Side-chain substitutions in a nanobody against a DUF4440 protein

The target is a DUF4440 domain-containing protein from Acidobacteriota, possibly a single domain of it: MFAQATDSSSEAELRAAMAERMKANVEGDTEKIASSLADEYLQTDIYGYVQDKTAWLNEYFKPPAELIKAGKFRWETFDEKDVRIRAHGDSAVVIGTLDAKGTGARPDRARHTWVADPSASFSGTLRFTRVYIKRNGKWLLAALHNAVPLPPTAAAK

The starting nanobody, numbered sequentially like the target rather than by an antibody scheme, is: QVQLQESGGGLVQAGGSLRLSCAASGRTFSIKAVGWFRQAPGKEREFVAAILTGNGIANYADSVKGRFTISRDNAKNTVYLQMNSLKPEDTAVYYCAADTGYGFTIEYDYWGQGTQVTVSS

Folding the sequences together gives this model.
Amino acid sequence: MFAQATDSSSEAELRAAMAERMKANVEGDTEKIASSLADEYLQTDIYGYVQDKTAWLNEYFKPPAELIKAGKFRWETFDEKDVRIRAHGDSAVVIGTLDAKGTGARPDRARHTWVADPSASFSGTLRFTRVYIKRNGKWLLAALHNAVPLPPTAAAK
Amino acid sequence: QVQLQESGGGLVQAGGSLRLSCAASGRTFSIKAVGWFRQAPGKEREFVAAILTGNGIANYADSVKGRFTISRDNAKNTVYLQMNSLKPEDTAVYYCAADTGYGFTIEYDYWGQGTQVTVSS
């Protein structure tokens, strides 16, 4: 039988890792985000495409992060809600909802990047499933699956 | 940039079938989702069906489930809407739309011109 402190310790560590990752996202800190991911990291985006660590960092994280560092984009809200954690040994599943809003830039879909636009805002809500693994005392994000709600039965926007 | 062209609309009797096509051209590799929408006179545009290009998953409005099927031909850059058991209430201009996706939500940035579907009683 394991001591109860061991189980609660894993959840506390995971919540701390999540908080650090949220801060790095808001600051556009590419080095901290990269170090929080396992080398074998994979994610499935809301369209069903899979990116590895390098692809996700270069195509999705860095473009808005560059604008954050230039003072041209800011996350006004970056909230993880309804977070549920299931830790088992050196692995954990985390499910939650991300609600994010930012101002000063928008995606440039034609060029597959971001463009500064002082009048623009960008927002969205998604459901996530994340898999963490613990290596050398550190919880790393190894997998992520993002989903968006289906349109309701009411009219589309 | 992406251009979309609908075809296959027309007049059909209630209970009949039509297949709409949405042909995409331009930077078609960037398309992440394709949706069908419809707008009847005096009504708001409404969602009909959508397909995600990354995994092929389709979603339908409740009013068309079991009657309409959306599908995609990757080789032809074309999305189809098979409409069976048509009802007069299905009468509308049907639009296809594409999301070239880079965000948290599915948002349709490119729209076709529309094709008229008329279902007579």

All structures and binding effects here come from computed models of the complex, not from measurements.

The first round, Gly54→Trp + Gly101→Phe, is predicted to bind far worse, and the starting design remains the current lead. Gly54 in CDR2 makes a backbone-to-backbone hydrogen bond with target Tyr47, while Gly101 in CDR3 grazes target Tyr47 and Arg109. The variant has no reliable docked structure. Two large rings in place of glycines may crowd the interface or restrict the loops, but either could be responsible.

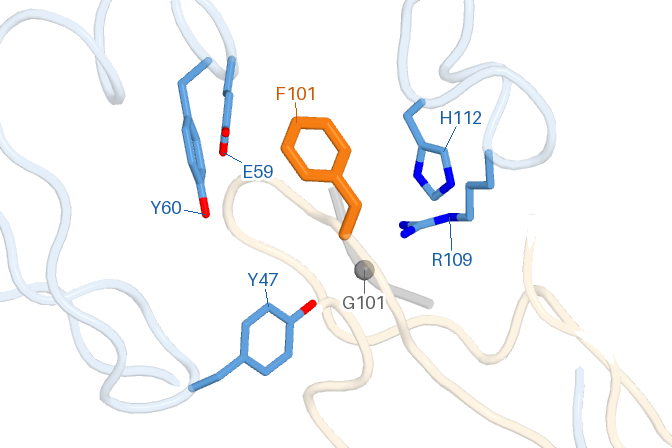
Gly101→Phe near target Tyr47, Tyr60 and Arg109, with the old side chain in gray, the new one in orange and target residues in blue. The close-ups each come from a single predicted structure, whose polar contacts are dashed; a bond that most other predictions lack is treated as absent in the text.

Gly54→Leu + Thr105→Phe is predicted to bind better and becomes the current lead. Leu54 gives up the backbone hydrogen bond but rests against target Gly48 and Tyr49. In CDR3, Thr105 only brushes the target, whereas Phe105 lies along its strand from Phe122 to Leu126, and neighboring Phe104 gains target Trp75. The added nonpolar packing plausibly outweighs the contacts lost by binder Ala33, Thr53 and Asn55.

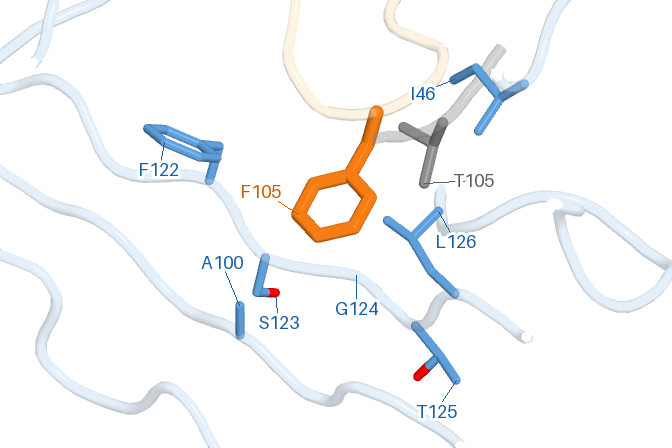
Thr105→Phe beside target Ala100 and the stretch from Phe122 to Leu126.

With Tyr102→Phe + Phe105→Val, the design ranks far lower and is dropped. Tyr102 in CDR3 hydrogen-bonds to the backbone of target Glu59 and His112 and also contacts Tyr60, Thr113 and Trp114. Phenylalanine, lacking the hydroxyl, keeps only a contact with His112. Val105 gains a backbone hydrogen bond to target Tyr47 but covers less of the strand. Both losses probably matter.

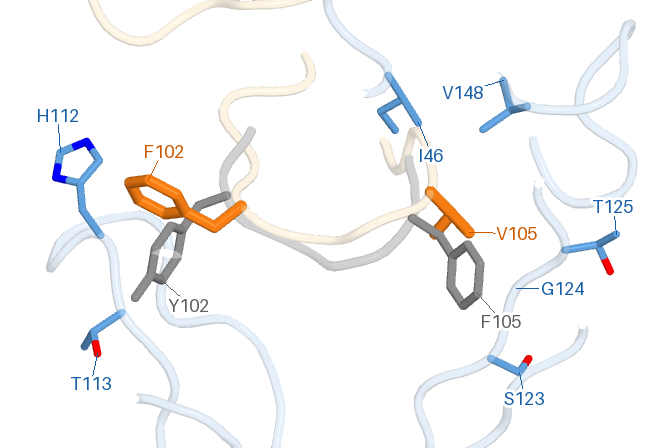
Tyr102→Phe + Phe105→Val with target His112, Thr113 and Ser123 to Thr125.

Asp99→Asn + Asp109→Asn is predicted to weaken binding, so the current lead stands. Both CDR3 aspartates form salt bridges with target Arg109, which neutral amides cannot do. Asn99 retains its hydrogen bond and packing with target Tyr47, while Asn109 hardly reaches the arginine. Lost charge pairing is the likely cost, though this round cannot say which bridge counts more.

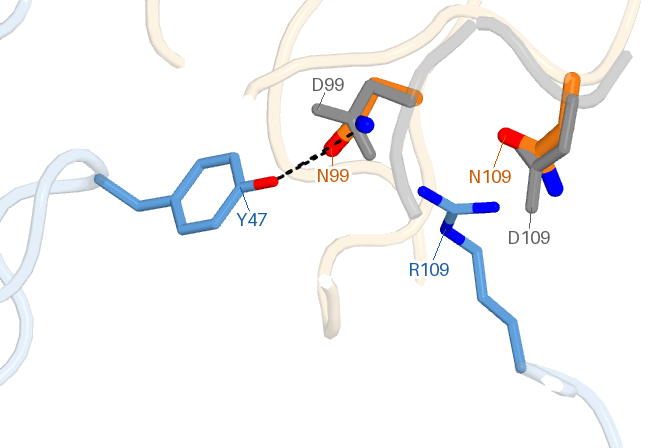
Asp99→Asn + Asp109→Asn near target Tyr47 and Arg109.

Phe104→Trp + Glu107→Pro is predicted to be very harmful and is not kept. In the current lead, Phe104 sits among target Trp75, Leu98 and Leu126, and Glu107 supplies another salt bridge to target Arg109. No dependable binding mode emerges for the variant. Tryptophan may be too large for this hydrophobic pocket, and proline both removes a charge and constrains the CDR3 backbone.

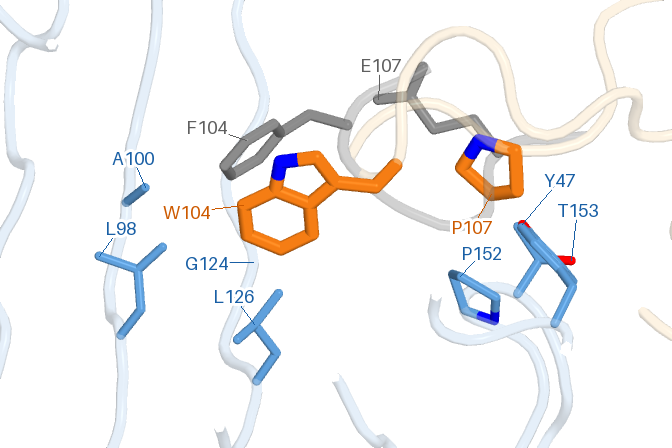
Phe104→Trp + Glu107→Pro with target Tyr47, Leu98, Ala100 and Leu126.

The pair Lys32→Phe + Glu107→Val also ranks far lower and is set aside. In CDR1, Phe32 contacts the same target Tyr47 and Tyr49 as the lysine, so it gains no new partner. Val107 loses the salt bridge to target Arg109, and binder Phe104 slips away from target Leu98 and Leu126. This suggests that the glutamate helps hold CDR3 in place, although a cost from Phe32 cannot be excluded.

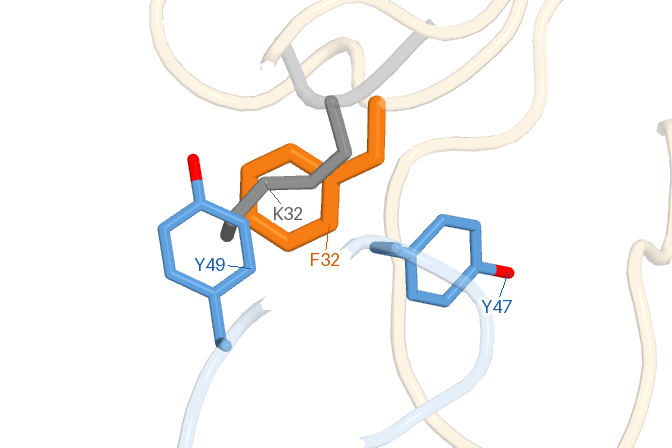
Lys32→Phe beside target Tyr47 and Tyr49.

Ile57→Arg + Asn59→Asp is predicted to strengthen binding, giving a new current lead. Ile57 in CDR2 has no stable partner, but the longer arginine hydrogen-bonds to the backbone of target Val148 and lies against Leu150. Asp59 keeps the asparagine's contact with target Leu150 and adds Pro151. The pair appears to secure the target's C-terminal loop, where backbone groups offer polar partners among nonpolar side chains.

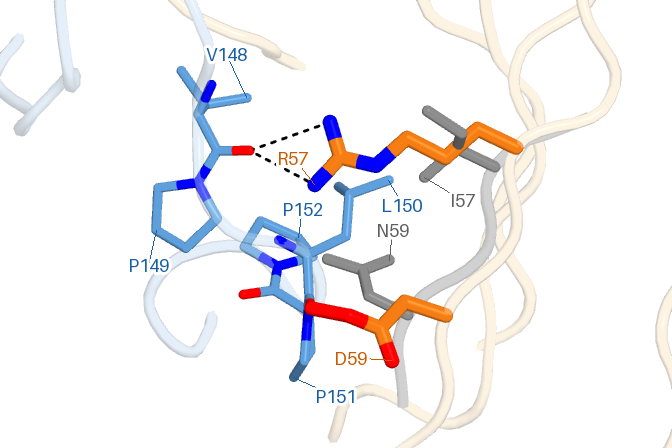
Ile57→Arg + Asn59→Asp along target Val148 to Pro152.

After Leu52→Phe + Phe104→Tyr, the design is predicted to bind worse, and neither substitution is retained. Leu52 in CDR2 spans target Tyr47 and Leu150, whereas phenylalanine keeps only Tyr47. Tyr104 still meets target Trp75 and Phe122 but trades Leu98 for Trp114, perhaps shifting to accommodate its hydroxyl. Binder Arg57 also loses its hydrogen bond to target Val148, so the disturbance reaches both loops.

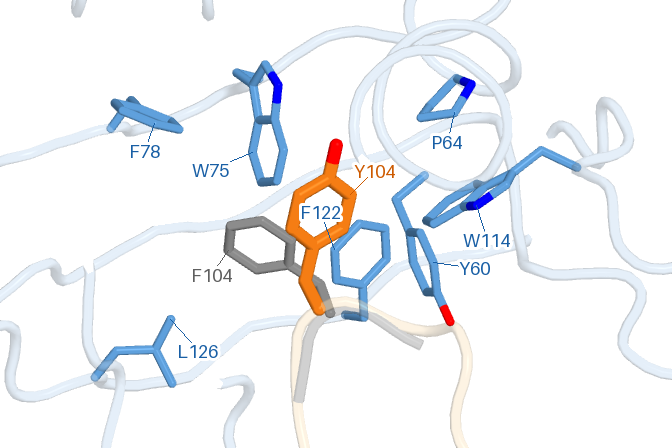
Phe104→Tyr among target Trp75, Trp114, Phe122 and Leu126.

Ile51→Met + Asp109→Leu ranks higher and takes over as the current lead. Ile51 in CDR2 has no lasting target contact, and methionine only skims target Leu150. Leu109 surrenders a salt bridge but still packs against target Arg109. Meanwhile, binder Tyr102 gains target Pro107 and Arg109, and the backbone of binder Gly103 hydrogen-bonds to target Tyr47. CDR3 may simply settle better, and this particular bridge seems dispensable while Asp99 and Glu107 remain.

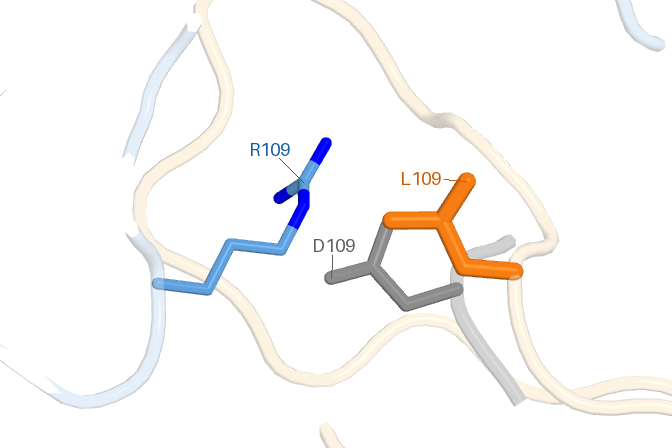
Asp109→Leu in the binder beside Arg109 of the target.

Tyr102→Ser + Glu107→Asn is predicted to weaken binding greatly and is discarded. Serine keeps a hydroxyl but lacks the ring's reach and surface, so the extensive packing of Tyr102 and its hydrogen bonds to the backbone of target Glu59, His112 and Thr113 disappear. Asn107 loses the salt bridge and finds no steady replacement. Binder Phe104 also leaves target Leu98 and Phe122, consistent with a loosened CDR3.

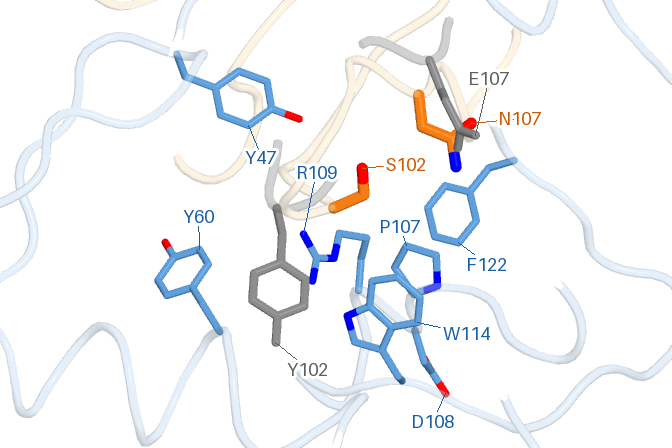
Tyr102→Ser + Glu107→Asn with target Tyr60, Pro107, Arg109 and Trp114.

Leu52→Met + Phe105→Asp is predicted to bind much worse, leaving the current lead in place. The variant cannot be positioned on the target with confidence. Methionine preserves the nonpolar character of Leu52, but aspartate puts a small charged group where a ring covered target Ala100 and Phe122 to Leu126. On chemical grounds, Asp105 is the stronger suspect.

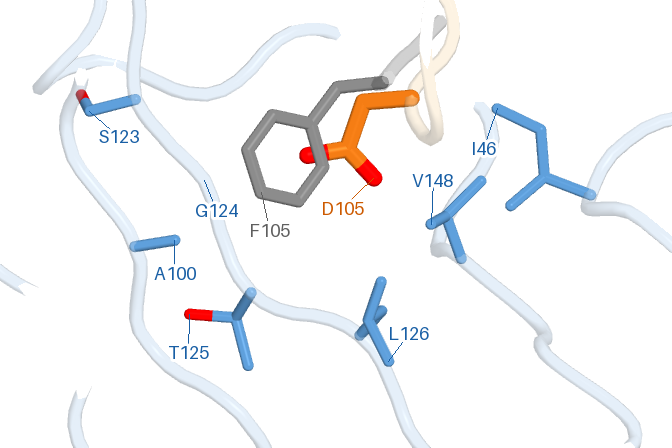
Phe105→Asp, laid onto the earlier design's pose, near target Ala100 and Ser123 to Leu126.

Gly101→Ala + Phe105→Tyr ranks far lower and is not adopted. The backbone hydrogen bond from binder position 101 switches from target Arg109 to Tyr47, and binder Gly103 loses its own bond to Tyr47. Tyr105 retains only target Phe122, while binder Phe104 moves onto target Ala100, Gly124 and Leu126. An extra methyl and hydroxyl seem enough to rearrange this closely fitted loop.

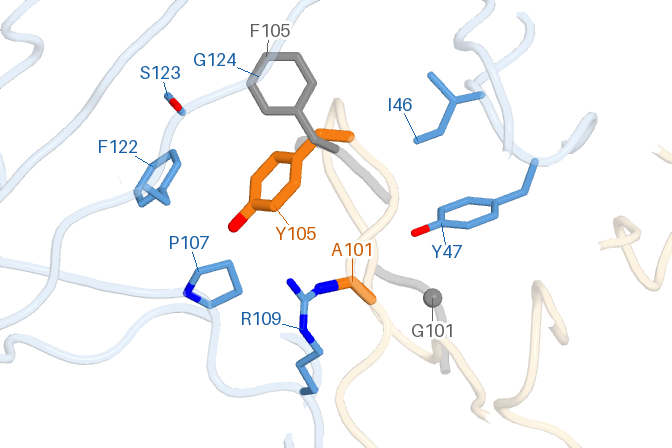
Gly101→Ala + Phe105→Tyr with target Tyr47, Arg109 and Phe122 to Gly124.

The combination Leu54→Glu + Arg57→Phe is predicted to be harmful, and the current lead is unchanged. Glu54 touches target Gly48 and Tyr49 as leucine does, though it brings an unpaired charge. Phe57 keeps target Leu150, but its ring cannot donate a hydrogen bond to Val148. Binder Asp59 also loses its bond to the backbone of target Leu150, suggesting that Arg57 and Asp59 work together.

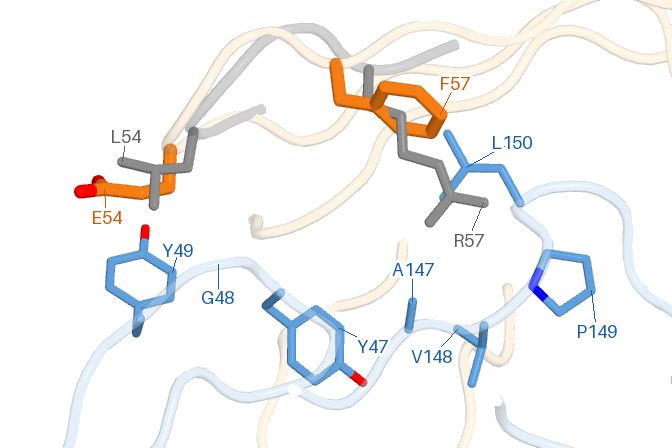
Leu54→Glu + Arg57→Phe near target Tyr47 to Tyr49 and Val148 to Leu150.

For Asp99→Leu + Ile106→Val, predicted binding is far worse, and the pair is rejected. No trustworthy complex results, so only the old contacts offer clues. Leucine can supply neither the hydrogen bond of Asp99 to target Tyr47 nor its salt bridge to target Arg109. Valine shortens a CDR3 side chain that contacts target Ile46, Tyr47, Val148 and Leu150. Losing both polar interactions is plausibly the greater cost.

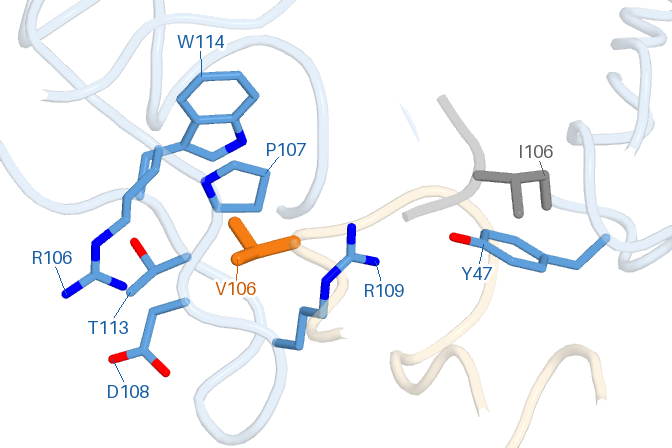
Ile106→Val, laid onto the earlier design's pose, with target Tyr47, Arg109 and Trp114.

Phe104→Gly + Leu109→Phe is predicted to be strongly harmful and goes no further. Glycine has no side chain to set against target Trp75, Leu98 and Phe122, while Phe109 fails to keep the leucine's contact with target Arg109. Binder Tyr102 loses several interactions too. An emptied pocket is a likely explanation, with effects spreading along CDR3.

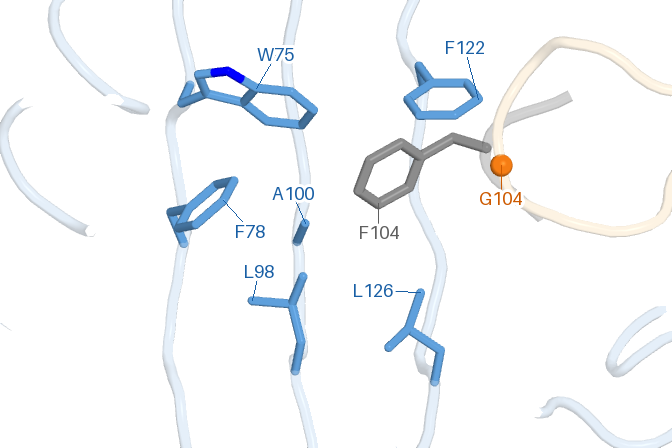
Phe104→Gly among target Trp75, Phe78, Leu98 and Phe122.

Asp59→Asn + Phe104→Glu ranks much lower and is not carried forward. Asn59 loses the hydrogen bond to target Leu150 and the packing on Leu150 and Pro151. Glu104 abandons the hydrophobic pocket and instead hydrogen-bonds to target Gln43, Asn146 and the backbone of Ile46. These new polar contacts apparently cannot make up for the missing ring and the looser hold on the target's C-terminal loop.

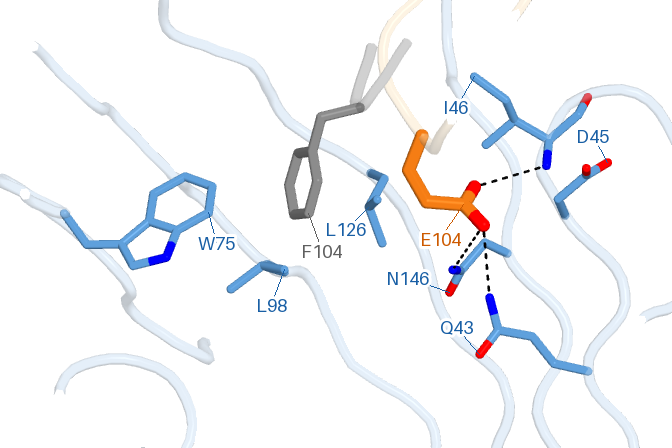
Phe104→Glu with target Gln43, Ile46, Trp75, Leu98 and Asn146.

The best design carries Ile51→Met + Gly54→Leu + Ile57→Arg + Asn59→Asp + Thr105→Phe + Asp109→Leu. It ranks far higher than the start, and its interface is predicted with confidence: QVQLQESGGGLVQAGGSLRLSCAASGRTFSIKAVGWFRQAPGKEREFVAAMLTLNGRADYADSVKGRFTISRDNAKNTVYLQMNSLKPEDTAVYYCAADTGYGFFIEYLYWGQGTQVTVSS

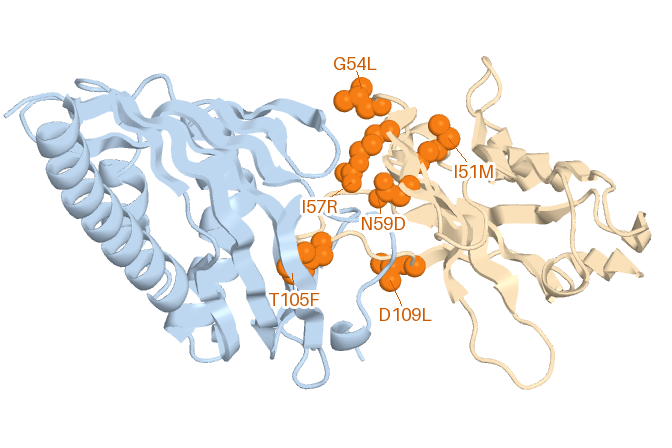
The final complex, with the target in pale blue, the binder in pale orange and side chains that differ from the start as orange spheres.

Because substitutions always come in pairs, the preferences at individual positions are inferences. The predictions favor an aromatic core in CDR3: Tyr102 with both ring and hydroxyl, Phe104 against target Trp75, Leu98 and Phe122, and Phe105 along the target strand from Phe122 to Leu126. Around target Arg109 they favor acidic side chains at binder positions 99 and 107, while binder position 109 can be leucine.

In CDR2, they favor leucines at 52 and 54 against target Tyr47 to Tyr49, with Arg57 and Asp59 hydrogen-bonding to the backbone of target Val148 and Leu150. The changes to avoid, on this evidence, are enlarging binder Gly101, stripping the charge from Asp99 or Glu107, and making any of the three CDR3 aromatics smaller or charged. Even exchanges between phenylalanine and tyrosine at these positions appear only in designs predicted to bind worse.